Researcher: The starting design is a nanobody against a bacteriophage head-tail adaptor protein from the Rhizobium/Agrobacterium group.

Target: MRSGKLDALITLQVATNATQPDGAVISEWSDFAKVRAEIIESGTERFFRAYGATDEDLTVFRIRYVPGLLMAHRILFNEKRFRIEHLTEIRRKRGWEIRAVSI

Nanobody: QVQLVESGGGLVQAGGSLRLSCAASGRTFSRYLMGWFRQAPGKEREIVGAIYWSPGSTYYADSVRGRVTISRDYAQNTVYLQMNSLKPEDTAVYYCAALSTLDVDGFEEPEGYKYWGQGTQVTVSS

A model of the two together, with the target as the first chain:
Amino acid sequence: MRSGKLDALITLQVATNATQPDGAVISEWSDFAKVRAEIIESGTERFFRAYGATDEDLTVFRIRYVPGLLMAHRILFNEKRFRIEHLTEIRRKRGWEIRAVSI
Amino acid sequence: QVQLVESGGGLVQAGGSLRLSCAASGRTFSRYLMGWFRQAPGKEREIVGAIYWSPGSTYYADSVRGRVTISRDYAQNTVYLQMNSLKPEDTAVYYCAALSTLDVDGFEEPEGYKYWGQGTQVTVSS
Repeated sequence: MRSGKLDALITLQVATNATQPDGAVISEWSDFAKVRAEIIESGTERFFRAYGATDEDLTVFRIRYVPGLLMAHRILFNEKRFRIEHLTEIRRKRGWEIRAVSI
Repeated sequence: QVQLVESGGGLVQAGGSLRLSCAASGRTFSRYLMGWFRQAPGKEREIVGAIYWSPGSTYYADSVRGRVTISRDYAQNTVYLQMNSLKPEDTAVYYCAALSTLDVDGFEEPEGYKYWGQGTQVTVSS
């Protein structure tokens, strides 16, 4: 995949567990890479969860291939955090299509 | 300022193994993707593989997958390329390079890498 449309800069983040001074364990997110993305679509979409159906704001990012991208990662873009719902590797172009919901 | 120095190249028979080292100095590397490239005579420089300094995830080009391993040593600020089952077509100058994780687009292409070592020659005889 090659395009001048890859003009959104997104940050890929990874979670690690951290122990707080009081002994509680929380997830801490750190940046591990930044990559240019094309925003393919954005809007509200219905999701069916274990706790019922929800309407969530979906953004679809398209990027060139980057190593090590996993469903457990998240995206920071325009100061918004996005949970990854689905990753699709783009064959022949060796990129990713990332369906992500803002949280 | 970052300085990269490769070592460990040499002449080896086909089927043999070799470990290359890339000693880095001048800073911590937590915000870098470290790449290994090679250039055979008359060919373009091509990626062999890469490792994020943090979190340590790796990438290997298809031409070498299953035969190479990339690792790093925090205490020595060094990245390693272990090559096994070497073939004559692996003959090339091998380069270590560093790419800022502030923009990892095009990590397979040499143009984005800011720091480069001098290279070390690997020659695989039949």

How does it sit on the target?

Modeller: It has no reliable predicted placement. All structures and binding effects described here are computed rather than measured. Numbering runs sequentially along each chain, not by an antibody scheme. Each variant is made from and compared with the incumbent, the best design so far.

Researcher: What do the CDR2 mutations Y52H and Y59L do?

Modeller: Neither tyrosine has assignable contacts yet. The predicted effect is negative. The variant also lacks a dependable placement, so contacts cannot explain the result.

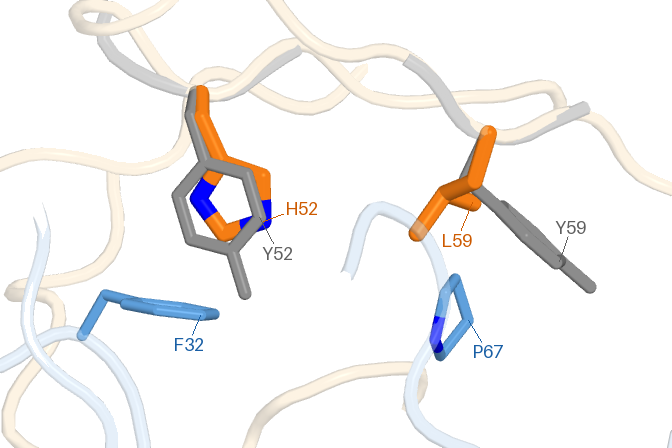
Y52H and Y59L near target F32 and P67, with old side chains gray, new ones orange and target residues blue. The close-ups each come from a single predicted structure, whose polar contacts are dashed; the discussion ignores those that don't recur across predictions.

Researcher: And R31N in CDR1 with P55H in CDR2?

Modeller: Again, the old contacts are unknown. This variant is superior by the score and becomes the incumbent. A defined pose appears, with H55 against target V14 and F32, while N31 makes no consistent contact. The histidine ring may give the target's phenylalanine a better packing partner, but neither mutation is isolated.

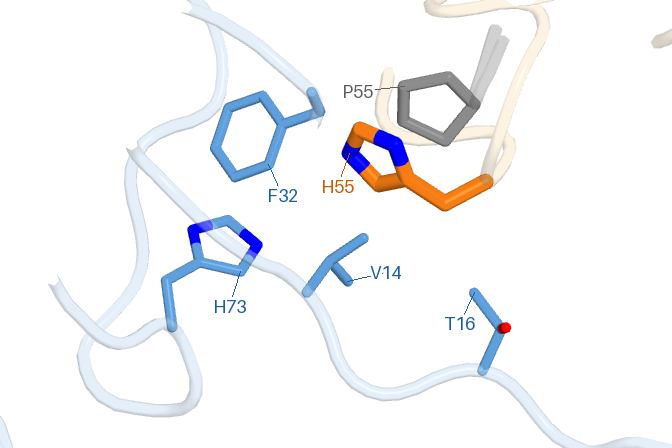
P55H with target V14, T16, F32 and H73.

Researcher: What about L33S in CDR1 and V104A in CDR3?

Modeller: L33 rests on target P67, and V104 on target V66. The predicted effect is negative, and the placement becomes uncertain. Both replacements are smaller and probably cover this nonpolar patch less well.

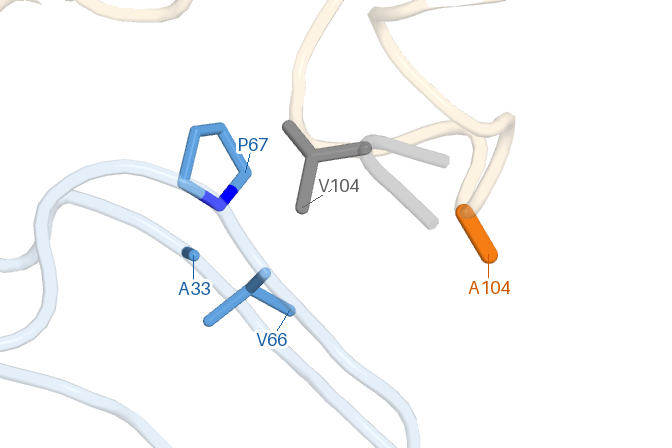
V104A with target A33, V66 and P67.

Researcher: How does Y52M fare with L102Y in CDR3?

Modeller: Y52 lies against target F32 and P67 and hydrogen-bonds to that proline's backbone, while L102 meets target K34. The variant is far inferior by the score, with no clear pose. Methionine lacks the ring and hydroxyl, and a tyrosine at 102 may be too bulky. Either could be responsible.

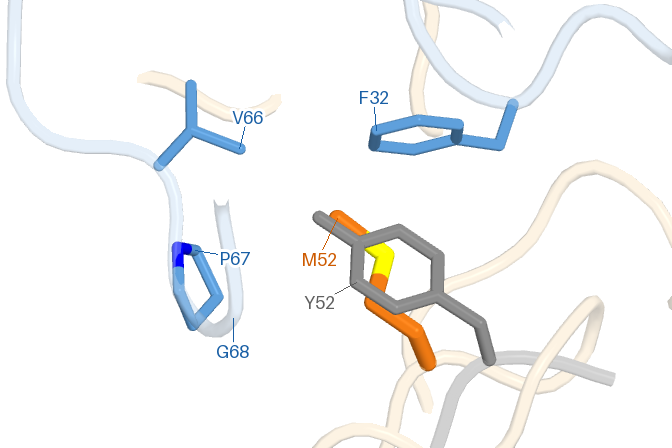
Y52M with target F32, V66, P67 and G68.

Researcher: What does E108Q do in CDR3?

Modeller: E108 has no persistent target contact. The predicted effect is positive, so the mutation carries forward. Q108 only brushes target Y65 and K93. Removing a charge might make approaching the interface less costly, but such faint contacts do not establish a reason.

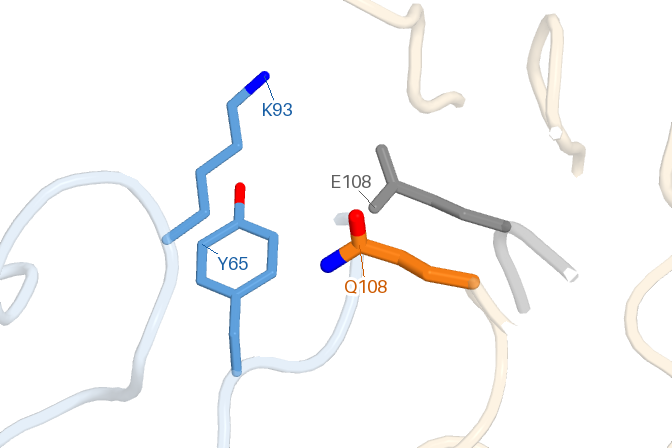
E108Q with target Y65 and K93.

Researcher: And T101L with V104D, in the same loop?

Modeller: T101 packs against target F32 and A33 and shares a backbone-to-backbone hydrogen bond with target K34. V104 covers target V66 and P67. The pair is superior by the score, and both mutations stay.

The nanobody shifts. L101 lightly touches target A33, K34, V35 and V66, while D104 meets target L6 and hydrogen-bonds through its own backbone to target R64. N31 now packs against target K34 and bonds to its backbone, and H55 bonds to the backbone of target F32. Meanwhile, H55 leaves target V14, Y59 leaves target Y65, and binder D62 loses a salt bridge with target K93. The new bonds along the target's strand plausibly outweigh these losses, though neither mutation can take sole credit.

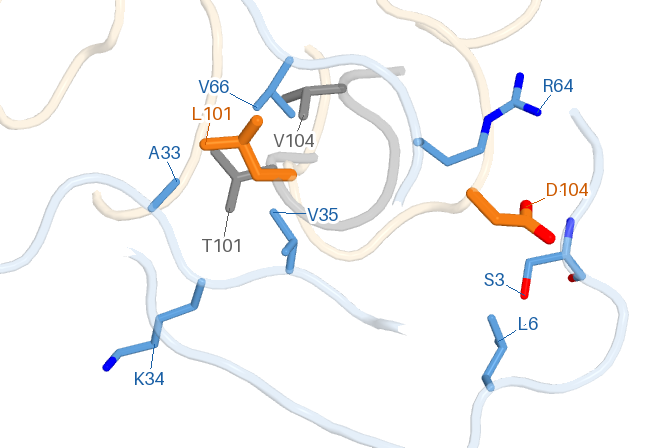
T101L and V104D with target L6, A33, K34, V35, R64 and V66.

Researcher: What happens with H55V and, in CDR3, F107I?

Modeller: H55 packs and bonds at target F32, and F107 lies on target Y65 and P67. The predicted effect is strongly negative. In a shifted pose, V55 keeps the packing without the bond, and I107 moves to target S3, R62, I63 and R64. New contacts form elsewhere, but N31 loses target K34 and Y52 stops packing against target P67. Small branched side chains seem unable to replace one or both rings.

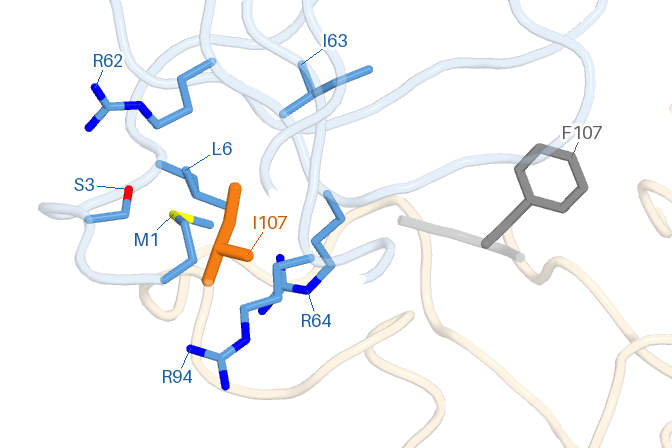
F107I with target S3, R62, I63 and R64.

Researcher: How about D104E with D105W?

Modeller: D104 contacts target L6 and R64, and D105 just grazes that arginine. The variant is about level by the score, so the incumbent stays. E104 keeps the earlier contacts and adds target S3 and R36, while W105 only skims target M1 and R64. This edge appears to tolerate larger side chains without rewarding them.

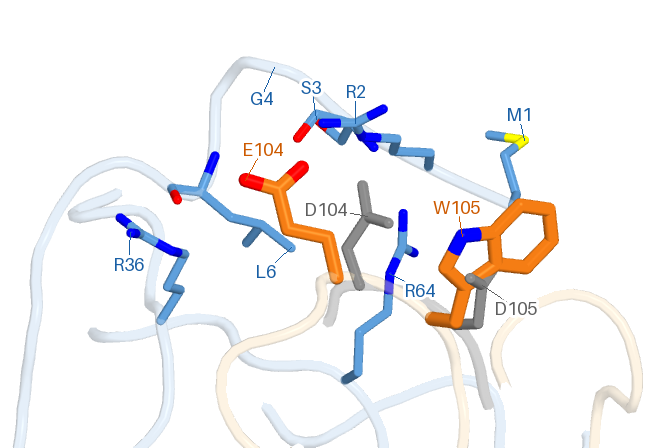
D104E and D105W with target M1, S3, L6, R36 and R64.

Researcher: What does S54L do in CDR2?

Modeller: S54 makes only glancing contact with target F32. The predicted effect is large and negative, leaving no trustworthy pose. That faint contact explains little, but the loop may need a small residue here.

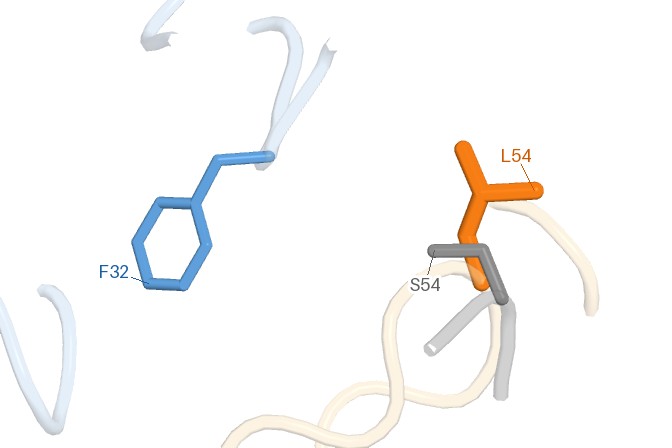
S54L with target F32.

Researcher: And S54E with L101S?

Modeller: S54 grazes target F32, as L101 does target A33, K34, V35 and V66. This pair is far inferior by the score and cannot be placed reliably. Glutamate could crowd CDR2, or serine could give up useful nonpolar surface.

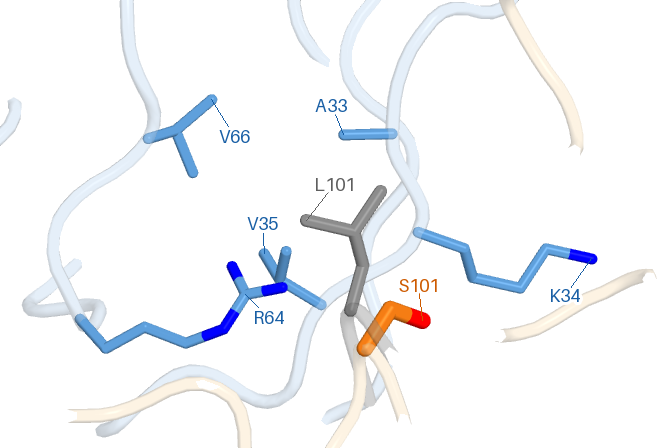
L101S with target A33, K34, V35, R64 and V66.

Researcher: What about Y52F alone?

Modeller: Y52 packs against target F32 and P67 and bonds to the latter's backbone. The predicted effect is strongly negative, and no definite pose remains. Only the hydroxyl is removed, which suggests that its hydrogen bond helps anchor the nanobody.

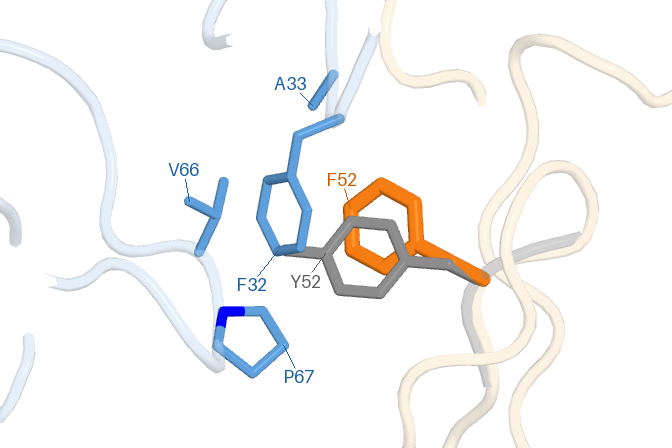
Y52F with target F32, A33, V66 and P67.

Researcher: How does D103R fare in CDR3?

Modeller: D103 has no regular partner on the target. By the score, the variant is far inferior, and its placement is unresolved. Direct contacts do not explain this. Arginine might be repelled by nearby target R36, or might alter the loop's shape.

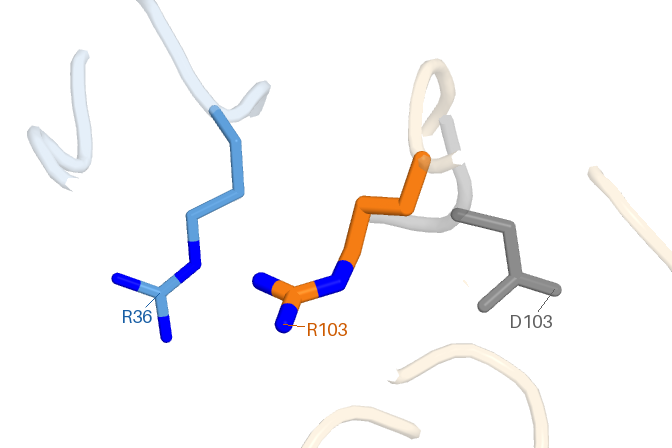
D103R with target R36.

Researcher: What if S54L comes with L101M?

Modeller: Both old residues touch lightly, S54 at target F32 and L101 around target A33 and V66. The predicted effect is strongly negative, with no settled pose. S54L does this alone, so methionine's contribution is unknown.

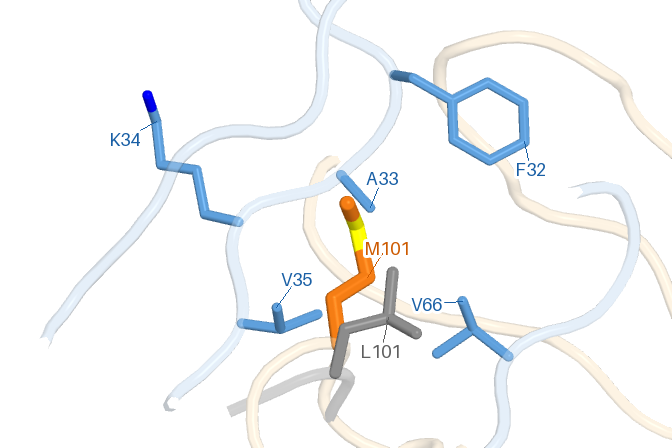
L101M with target F32, A33, K34, V35 and V66.

Researcher: And L101W by itself?

Modeller: L101 skims target A33, K34, V35 and V66. Tryptophan is far inferior by the score and gives no credible placement. Its double ring probably needs more room than this spot offers.

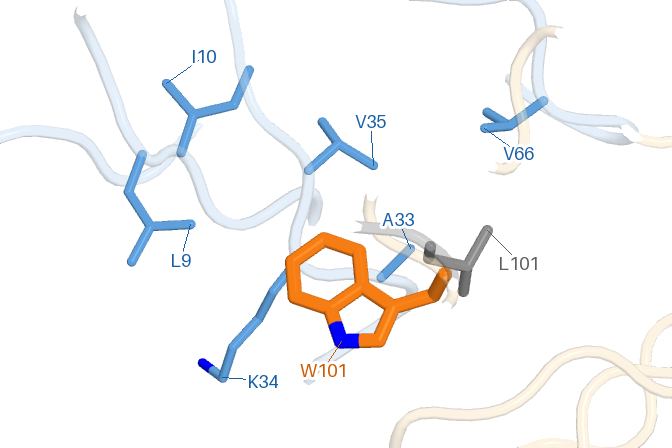
L101W with target L9, I10, A33, K34, V35 and V66.

Researcher: What do Y52L and H55G do together?

Modeller: Both old rings lie against target F32, with Y52 bonding to the target's backbone at P67 and H55 at F32. The predicted effect is large and negative, and the pose is undefined. Neither replacement offers a ring or a side-chain hydrogen bond, which is the likely reason.

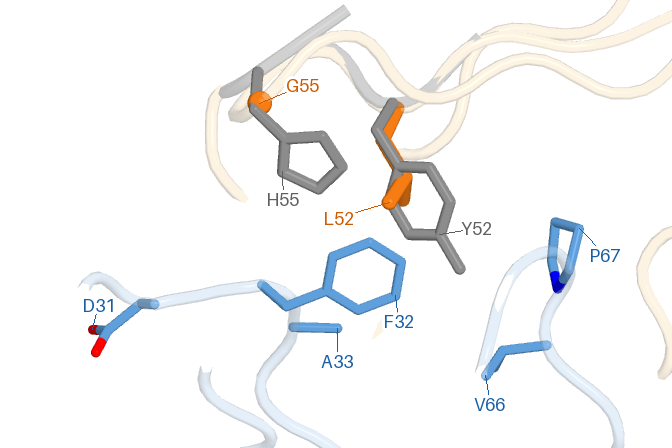
Y52L and H55G with target D31, F32, A33, V66 and P67.

Researcher: What about Y59F alone?

Modeller: Y59 rests on target P67. The predicted effect is positive, making this the incumbent. F59 keeps that contact, L101 settles against target A33, and D105 gains a salt bridge with target R64. L33 loses its packing with target P67, and D104 its backbone bond to target R64. The ring seems sufficient against proline, and dropping the hydroxyl may let the interface adjust favorably.

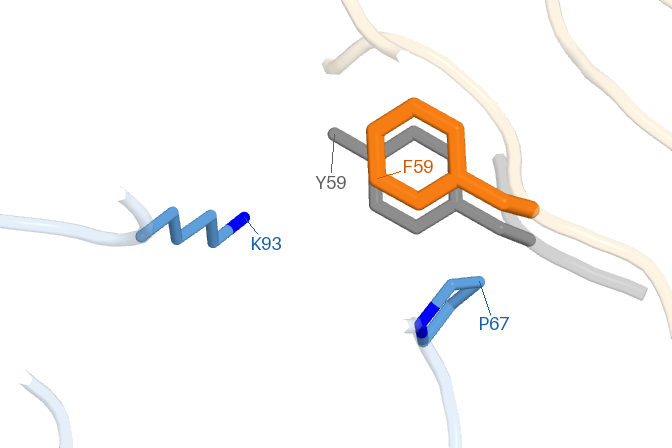
Y59F with target P67 and K93.

Researcher: And Y52F with F59V?

Modeller: Both old rings meet target P67, and Y52 also bonds to its backbone and touches target F32. The variant is far inferior by the score, without a dependable pose. Losing the hydroxyl could account for that, so valine cannot be judged separately.

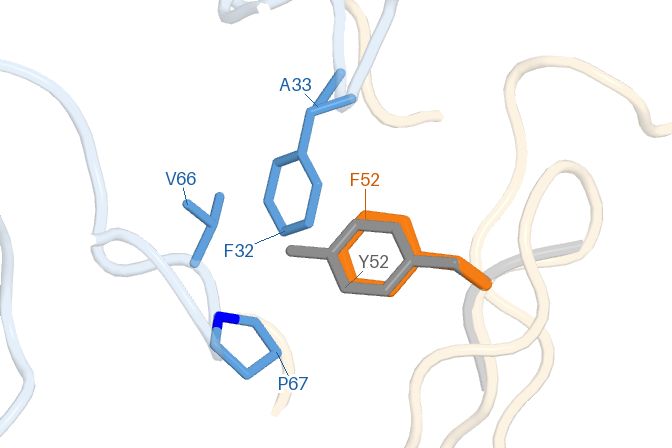
Y52F with target F32, A33, V66 and P67.

Researcher: How about Y52L with L101T?

Modeller: Y52 spans target F32 and P67, and L101 sits on target A33. The predicted effect is strongly negative, and the placement is uncertain. Threonine at 101 allows a defined pose in earlier designs, making the lost tyrosine the likelier cause.

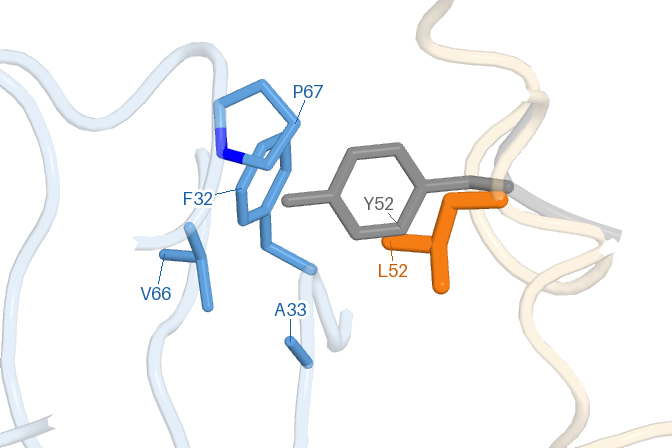
Y52L with target F32, A33, V66 and P67.

Researcher: What does Y52F do alone, with F59 present?

Modeller: Y52 retains its packing and its bond to the backbone of target P67. The variant is far inferior by the score, again with no clear pose. The hydroxyl apparently matters at 52 whether position 59 holds tyrosine or phenylalanine.

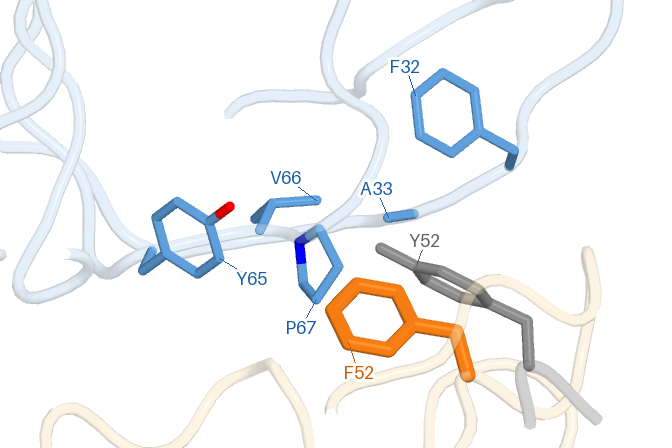
Y52F with target F32, A33, Y65, V66 and P67.

Researcher: Which design is best overall?

Modeller: The one carrying R31N, P55H, Y59F, T101L, V104D and E108Q. It is far superior to the start by the score, with moderate confidence in its predicted interface.

Final sequence: QVQLVESGGGLVQAGGSLRLSCAASGRTFSNYLMGWFRQAPGKEREIVGAIYWSHGSTFYADSVRGRVTISRDYAQNTVYLQMNSLKPEDTAVYYCAALSLLDDDGFQEPEGYKYWGQGTQVTVSS

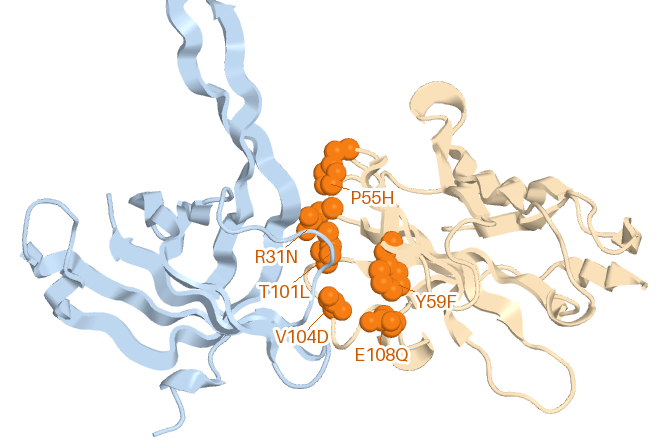
The final complex, with the target pale blue, the binder pale orange and side chains that differ from the start as orange spheres.

Researcher: What does this target want from a binder?

Modeller: The predictions favor rings against target F32, Y65 and P67, combined with hydrogen bonds to the target's backbone. The clearest preference is for tyrosine at binder position 52, where the hydroxyl has a partner, whereas phenylalanine is preferred at 59. Polar N31 and H55 bond along the target strand at K34 and F32. In CDR3, L101 covers target A33, L102 packs against target K34 and V35 and bonds through its backbone to target R36, F107 covers target Y65 and P67, and D105 pairs with target R64. Several of these change only in pairs, so their individual importance is less certain.

The predictions also favor small S54, acidic D103 and neutral Q108, despite their scant contacts. They argue against replacing Y52, putting leucine at 54, tryptophan at 101 or arginine at 103, and removing the rings at 55 and 107 together.